The target is E9imm peptide.

Target sequence: MVDAAGVGRSEAVVLVQRIMDADYAAGSEADGWLDTLEGTLGCPSGYLSDLIFWPADGELSADEVVEKALAYRPVAL

Starting nanobody, numbered sequentially along its chain: QVQLVESGGGLVQAGASLRLSCAASGSIDSDAYIAMGWYRQAPGKQRELVAAIAGGRGYTNYADSVKGRFTISRDRAKNMVYLQMNSLKPEDTAVYYCNFRAPLGGEIYESWGQGTQVTVSS

Here is the predicted structure of the unmutated complex.
């Protein structure tokens, strides 16, 4: 599902993979993608960066990063 | 190929402060998404993350055991990262290692420093 911010699940995986591949013009572009992803996926600032760079259980694939971000829930309704 | 040199370790009494420095050199793309930080390893224990700072916005991550006592900061122009360690405890005794991570070809490139000893006596 895509909200008004414009990022679906498969687009999120592509952006995470691009960060991992260093497929950006500058680190500020990657920062912008991370901000968009955090807002769209509903996870806190820095959460995705932690999963990419300091994973608890070893390096994650881009799909796994997005799955973990989507599993992030504040206290349920 | 990034080389890391730590400094600032030593022997201090509990409750004291200490500031670690890490200088990064080599082939560093200043426009890359760079993560740097500190890990520590006490004898007989696994190396654990202490604090890290990443990206142009400077996202920080701290181990729970150091939150409120340690502060990571950096000087991007000098490729330096610092760890201010306040209210030191004997359990902070460890070799502290600087760490550098950056994306490279679908993987994370990683480099480590040689380590600097921090010893906190009671």
């Amino acid at each position: 599902m895509v909200d008004a911010a414009g990022v679906g699940r498969s687009e999120a995986v592509v952006l995470v993979q691009r960060i991992m591949d260093a497929d950006y013009a500058a680190g500020s572009e990657a920062d912008g993608w991370l901000d968009t992803l955090e807002g769209t996926l509903g996870c806190p600032s820095g959460y995705l960066s932690d999963l990419i760079f300091w994973p608890a259980d070893g390096e994650l694939s881009a799909d796994e990063v997005v799955e973990k971000a989507l599993a992030y829930r504040p206290v349920a309704l | 190929q990034v080389q890391l040199v730590e400094s600032g370790g030593g022997l201090v009494q509990a409750g004291a402060s200490l500031r670690l420095s890490c200088a990064a050199s080599g082939s560093i793309d200043s426009d890359a998404y760079i993560a740097m930080g500190w890990y520590r390893q006490a004898p007989g224990k696994q190396r654990e993350l202490v604090a890290a700072i990443a990206g142009g916005r400077g996202y920080t991550n701290y181990a729970d055991s150091v939150k409120g006592r340690f502060t990571i900061s950096r000087d991007r122009a000098k490729n330096m990262v610092y760890l201010q360690m306040n209210s030191l405890k004997p359990e902070d005794t460890a070799v502290y290692y600087c760490n550098f991570r950056a994306p490279l070809g679908g993987e994370i490139y990683e480099s480590w420093g040689q380590g600097t000893q921090v010893t906190v006596s009671s």

Every structure here, and every verdict on whether a swap helps, harms or spares binding, is computed rather than measured.

Problem. In the binder's CDR3, Pro103 rests against the target's Ile19, Met20, Ala22 and Phe53. Is predicted binding diminished with alanine in place of Pro103?

Solution. No, it is greatly enhanced, and this mutant becomes the running best. The binder shifts, and Ala103 trades those contacts for a backbone hydrogen bond to the target's Tyr24. The binder's Tyr33 loses its own bond to Tyr24 but now lies against that residue and Gly27, among other rearrangements. Proline restricts the backbone and lacks an amide hydrogen, so removing it probably lets the loop settle better.

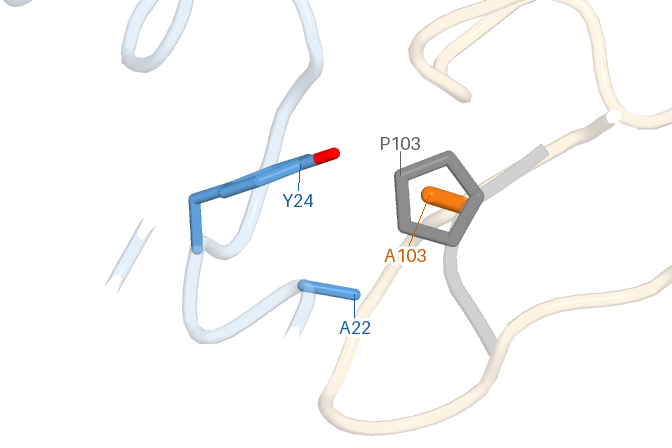
Alanine (new, orange) in place of Pro103 (old, gray), near the target's Ala22 and Tyr24 (blue), with the old binder laid onto the new pose. Here and below, any dashes link polar atoms that lie close in one sampled model; the text counts only contacts that most of the models share.

Problem. Gly106 in CDR3 makes a backbone-to-backbone hydrogen bond with the target's Ala22. Determine whether a mutant with arginine in place of Gly106 retains, exceeds or falls short of the predicted binding of the running best.

Solution. It retains it, and the swap is not kept. The backbone bond survives, and Arg106 adds a salt bridge to the target's Asp23. An exposed charge pair may earn little more than it costs in lost hydration and side-chain freedom.

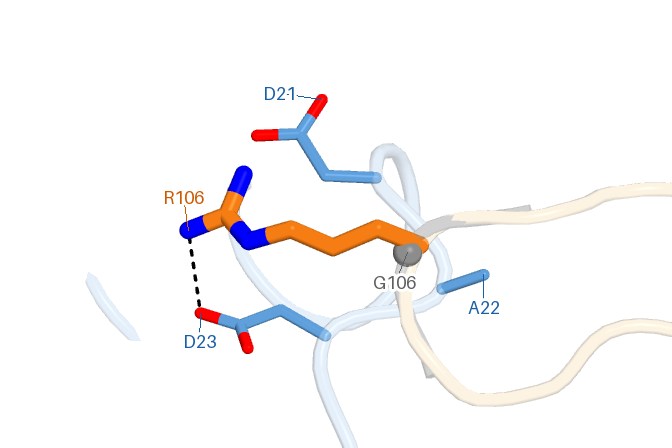
Arginine in place of Gly106, with the target's Asp21, Ala22 and Asp23.

Problem. Gly55 in CDR2 only grazes the target's Asp31. Does alanine in place of Gly55 enhance predicted binding?

Solution. No, it reduces it sharply, so glycine stays. The mutant cannot be placed reliably on the target. Glycine can adopt backbone angles that strain other residues, and this loop may depend on them.

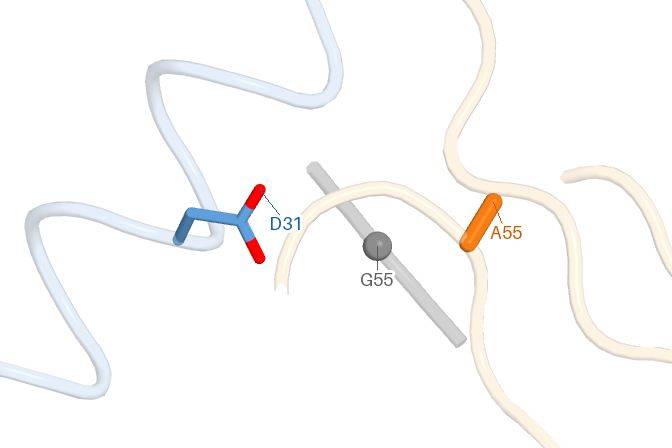
Alanine in place of Gly55, with the target's Asp31.

Problem. Leu104 in CDR3 lies along the target's Tyr24, Ala25 and Ala26. Is predicted binding diminished with tyrosine in place of Leu104?

Solution. Yes, severely, and the swap is dropped. No dependable complex emerges, so any explanation is tentative, but a long, rigid ring may not fit against this target loop.

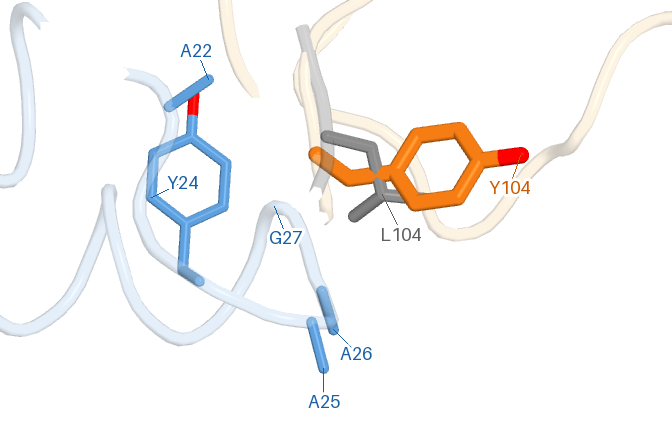
Tyrosine in place of Leu104, with the target's Tyr24, Ala25 and Ala26.

Problem. Consider glutamate in place of Gly55, the CDR2 residue that brushes the target's Asp31. Does this mutant retain, exceed or fall short of the running best in predicted binding?

Solution. It falls short and is set aside. Glu55 finds no lasting partner, the binder's Gly56 loses its backbone hydrogen bond to Asp31, and its Tyr33 parts from the target's Leu34. Charge repulsion could contribute, but neutral alanine fares worse still, which points to the loss of glycine itself.

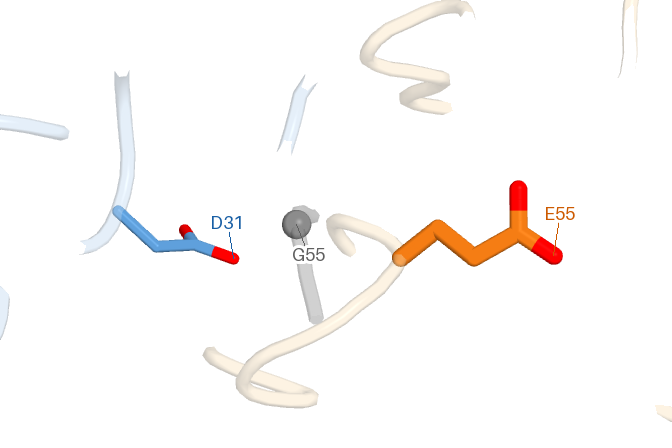
Glutamate in place of Gly55, with the target's Asp31.

Problem. Does phenylalanine in place of Leu104, which contacts the target's Tyr24, Ala25 and Ala26, enhance predicted binding?

Solution. No, it reduces it, though less than tyrosine does, and leucine stays. Phe104 still meets Tyr24 and Ala25 but loses Ala26. A flat aromatic ring seems to suit this spot less well than a branched aliphatic chain.

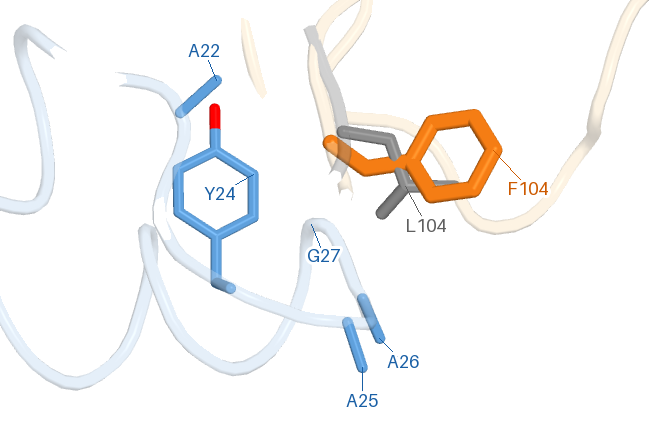
Phenylalanine in place of Leu104, with the target's Tyr24, Ala25 and Ala26.

Problem. Is predicted binding diminished with aspartate in place of Gly55, at the fringe of the target's Asp31?

Solution. Yes, and the running best stands. Asp55 touches Asp31 only faintly, and the binder's Tyr33 again loses the target's Leu34. Neutral and acidic replacements both do harm, suggesting that glycine shapes CDR2 so that nearby residues can reach the target.

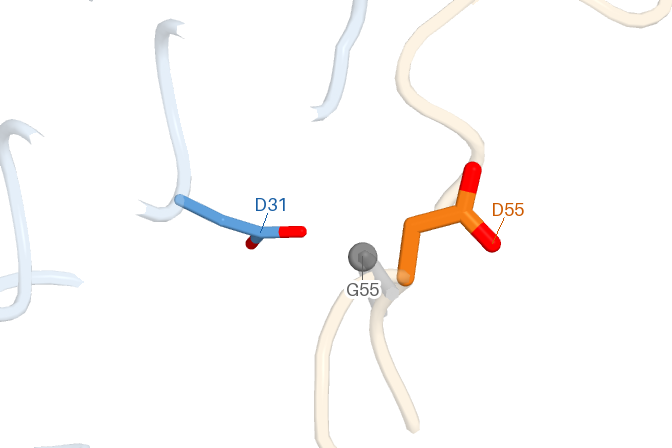
Aspartate in place of Gly55, with the target's Asp31.

Problem. A mutant has serine in place of Leu104, the residue covering the target's Tyr24 through Ala26. Determine whether it retains, exceeds or falls short of the predicted binding of the running best.

Solution. It retains it, without displacing the running best. Ser104 touches only Tyr24, so leucine's contacts with the two alanines appear dispensable. Avoiding an awkward shape seems to matter more here than burying hydrophobic surface.

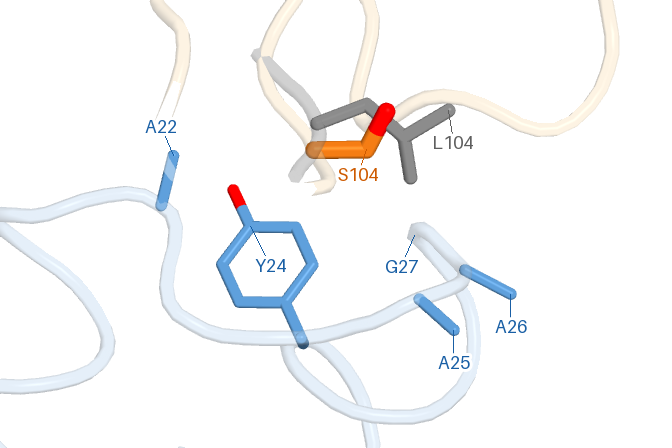
Serine in place of Leu104, with the target's Tyr24, Ala25 and Ala26.

Problem. Does proline in place of Leu104, alongside the target's Tyr24, Ala25 and Ala26, enhance predicted binding?

Solution. No, it reduces it drastically and is discarded. The binder no longer has a convincing position on the target. Since serine is tolerated, lost leucine contacts are an unlikely cause. Proline more probably distorts the stretch of CDR3 that hydrogen-bonds to the target's backbone.

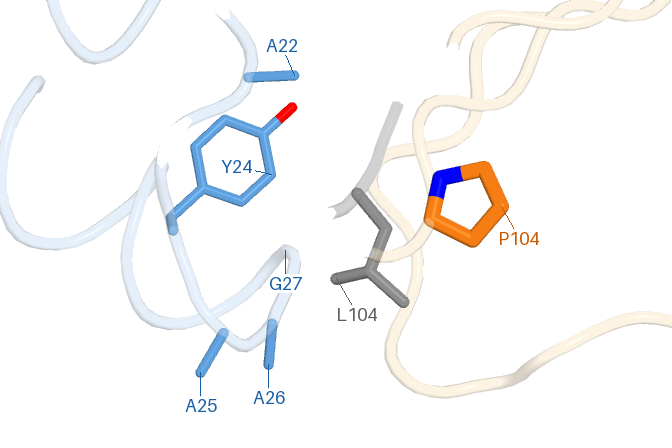
Proline in place of Leu104, with the target's Tyr24, Ala25 and Ala26.

Problem. Arg101 in CDR3 makes only glancing contact with the target's Phe53. Is predicted binding diminished with aspartate in place of Arg101?

Solution. Yes, greatly, so arginine stays. The modelled complex becomes unreliable, which so light a contact does not explain. Reversing the charge may be costly against an acidic target, or arginine may support the shape of CDR3.

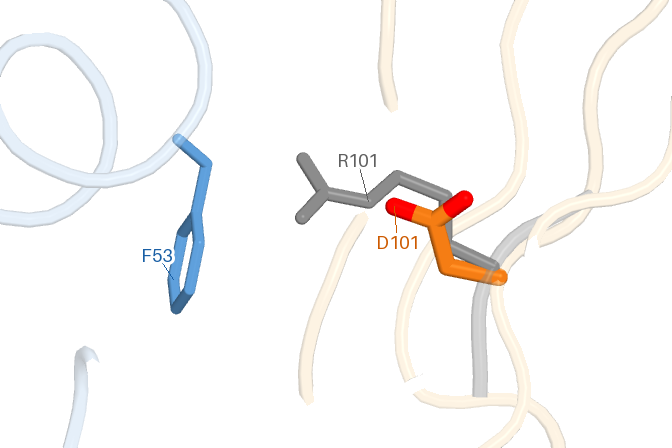
Aspartate in place of Arg101, near the target's Phe53, with the mutant laid onto the earlier design's pose.

Problem. Tyr59 in CDR2 leans on the target's Ser45 and Gly46. With histidine in place of Tyr59, does predicted binding match, exceed or fall short of that of the running best?

Solution. It exceeds it, and this mutant, which keeps Ala103, is the new running best. His59 stays against Gly46 and hydrogen-bonds to both its backbone and the target's Asp50. A more compact polar side chain probably fits this site better than tyrosine does.

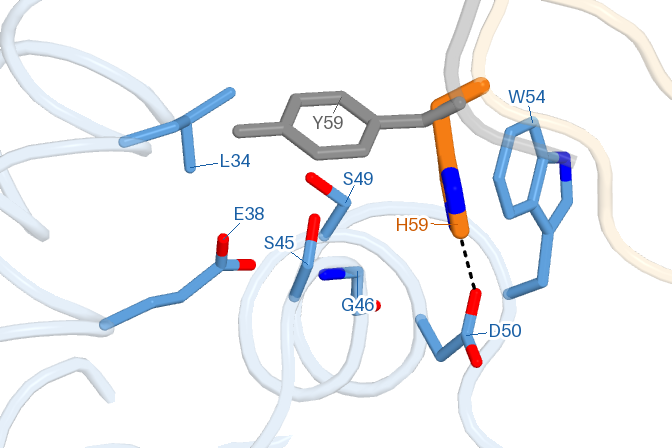
Histidine in place of Tyr59, with the target's Ser45, Gly46 and Asp50.

Problem. Ala54 in CDR2 sits against the target's Trp54. Does tyrosine in place of the binder's Ala54 enhance predicted binding?

Solution. No, it reduces it heavily and is rejected. The tyrosine reaches the target's Ser49 and Phe53 and hydrogen-bonds to Asp50. However, the binder's His59 loses its bonds to Gly46 and Asp50, and its Asn61 also loses a bond to Asp50. The large ring apparently crowds out its neighbours and gives up alanine's close fit to Trp54.

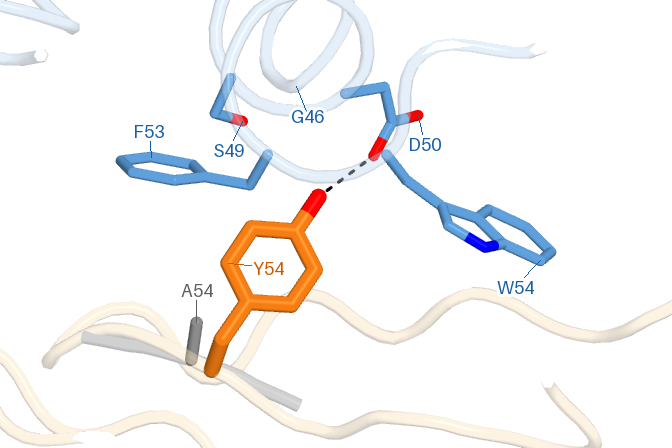
Tyrosine in place of Ala54, with the target's Ser49, Asp50, Phe53 and Trp54.

Problem. The binder's His59 hydrogen-bonds to the target's Gly46 backbone and to Asp50. Is predicted binding diminished with asparagine in place of His59?

Solution. No, it is about the same, and histidine stays. Asn59 still touches Gly46 but bonds to the target's Ser45 instead, while the binder's Arg57 gains contact with Leu34. The position seems to reward a modest-sized hydrogen-bonding group more than any particular partner.

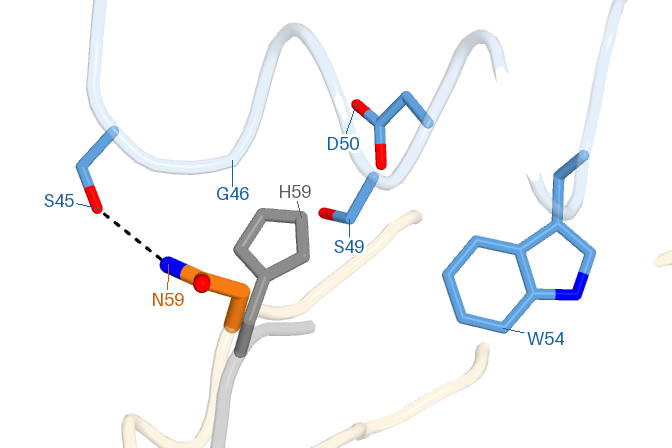
Asparagine in place of His59, with the target's Ser45, Gly46 and Asp50.

Problem. Arg57 in CDR2 forms a salt bridge with the target's Asp35. Determine whether a mutant with histidine in place of Arg57 retains, exceeds or falls short of the predicted binding of the running best.

Solution. It retains it, and the swap is not adopted. His57 hydrogen-bonds to Asp35, while the binder's Tyr33 slips off the target's Gly27. A polar partner for Asp35 appears to serve as well as a full positive charge.

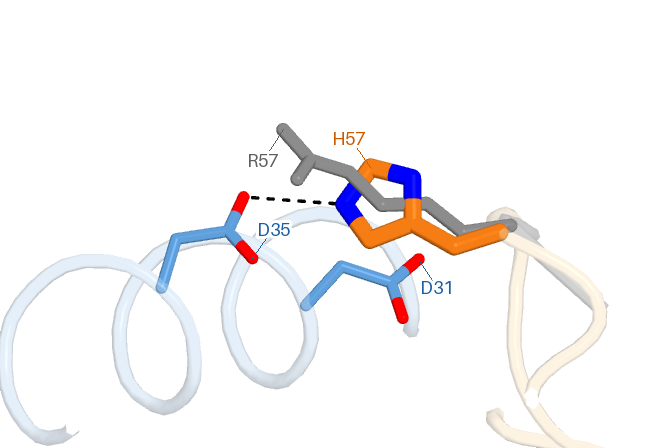
Histidine in place of Arg57, with the target's Asp31 and Asp35.

Problem. The binder's Ala103 just skims the target's Ala22 and Tyr24. Does phenylalanine in place of Ala103 enhance predicted binding?

Solution. Yes, and this mutant, with His59 retained, becomes the running best. Phe103 nestles against Ala22 and Phe53. The binder's Arg101 gains a hydrogen bond to the Phe53 backbone and its His59 reaches Ser49, though its Tyr33 loses Gly27. The ring probably fills hydrophobic space that alanine leaves empty, without bringing back proline's backbone constraint.

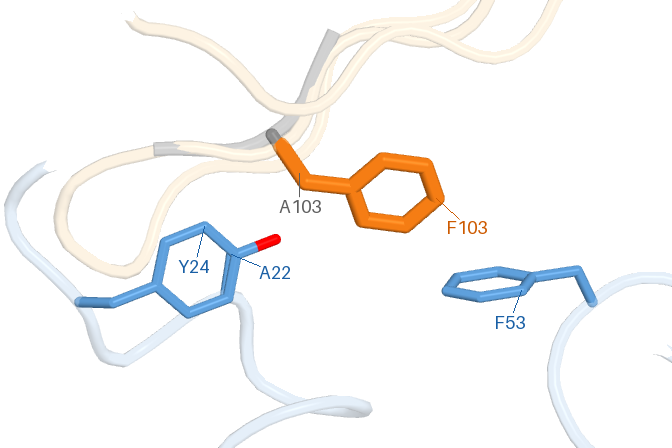
Phenylalanine in place of Ala103, with the target's Ala22, Tyr24 and Phe53.

Problem. Asn61 in CDR2 hydrogen-bonds to the target's Asp50 and touches Trp54. Is predicted binding diminished with methionine in place of Asn61?

Solution. No, it is undiminished, but the running best stands. Met61 keeps the Trp54 contact and forfeits the hydrogen bond. That bond may be expendable because the binder's His59 also engages Asp50, or a greasier contact with the tryptophan may compensate.

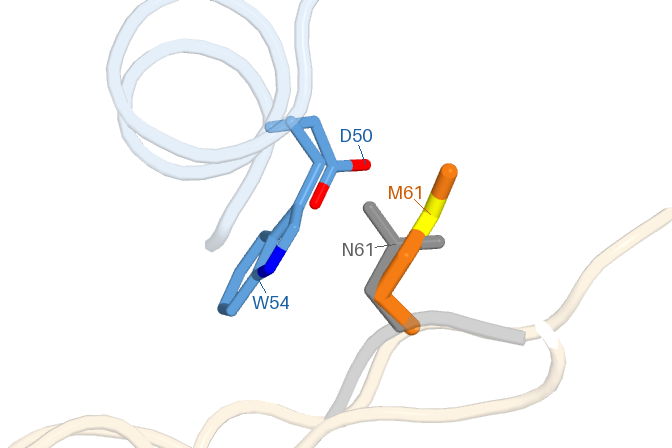
Methionine in place of Asn61, with the target's Asp50 and Trp54.

Problem. The backbone of Gly105 in CDR3 hydrogen-bonds to that of the target's Ala22 and Tyr24. Does a mutant with asparagine in place of Gly105 retain, exceed or fall short of the running best in predicted binding?

Solution. It stays level and is not carried forward. Both bonds persist, and the binder's Tyr33 regains the target's Gly27. The backbone seems to do the work here, and asparagine can often adopt glycine-like angles.

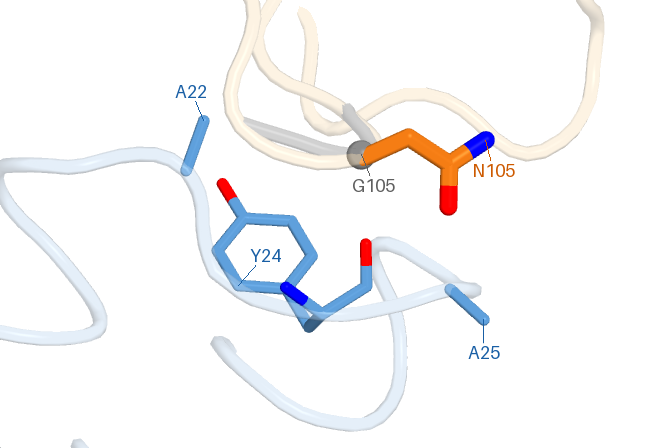
Asparagine in place of Gly105, with the target's Ala22, Tyr24 and Ala25.

Problem. Glu107 in CDR3 has only marginal contact with the target's Asp21 and Ala22. Does proline in place of Glu107 enhance predicted binding?

Solution. No, it reduces it sharply, and glutamate stays. No trustworthy binding arrangement is found. The old contacts are too slight to account for this, but proline may bend the adjoining binder residues Gly105 and Gly106 away from their backbone partners.

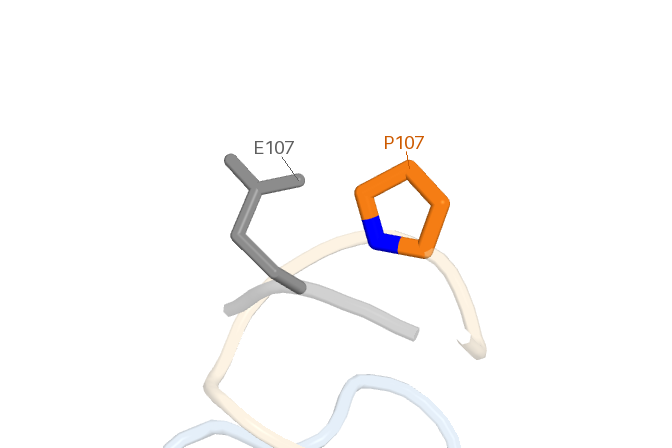
Proline in place of Glu107, with the mutant laid onto the earlier design's pose and no target residue near enough to draw.

The best design overall has histidine in place of Tyr59 and phenylalanine in place of Pro103. It is predicted to bind far better than the starting nanobody, with a confidently modelled interface.

Final sequence: QVQLVESGGGLVQAGASLRLSCAASGSIDSDAYIAMGWYRQAPGKQRELVAAIAGGRGHTNYADSVKGRFTISRDRAKNMVYLQMNSLKPEDTAVYYCNFRAFLGGEIYESWGQGTQVTVSS

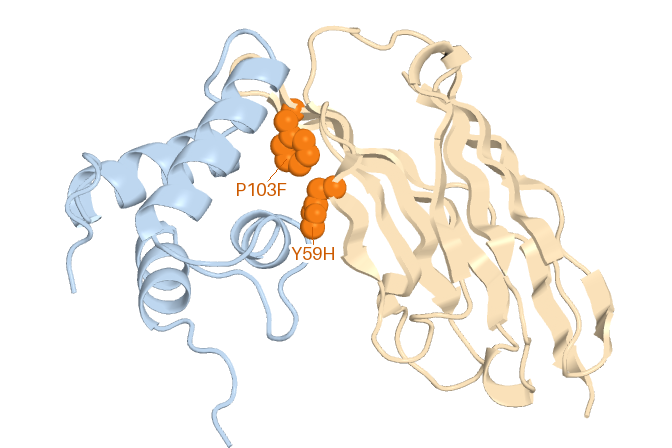
The whole final complex, with the target pale blue, the binder pale orange and the side chains that differ from the start as orange spheres.

Against this target, the predictions favor a binder that covers the hydrophobic patch around Phe53 and Trp54 and pairs its backbone with the loop from Ala22 to Tyr24. CDR3 does best with phenylalanine at 103, against the target's Ala22 and Phe53, and with arginine rather than aspartate at 101. Binder positions 105 and 106 supply the backbone bonds, while 104 accepts leucine or serine. The binder's Leu49, Ala52 and Ala54 meet the target's Trp54, and its Tyr33 spans Tyr24, Leu34 and Phe53, although of these binder residues only Ala54 was varied.

In CDR2, the predictions favor glycine at 55, arginine or histidine at 57 facing the target's Asp35, and histidine or asparagine at 59 beside its Gly46. Position 61 takes asparagine or methionine. They disfavor proline at 103, 104 or 107, aromatic rings at 104, and bulk at 54, where new contacts come at the expense of existing ones.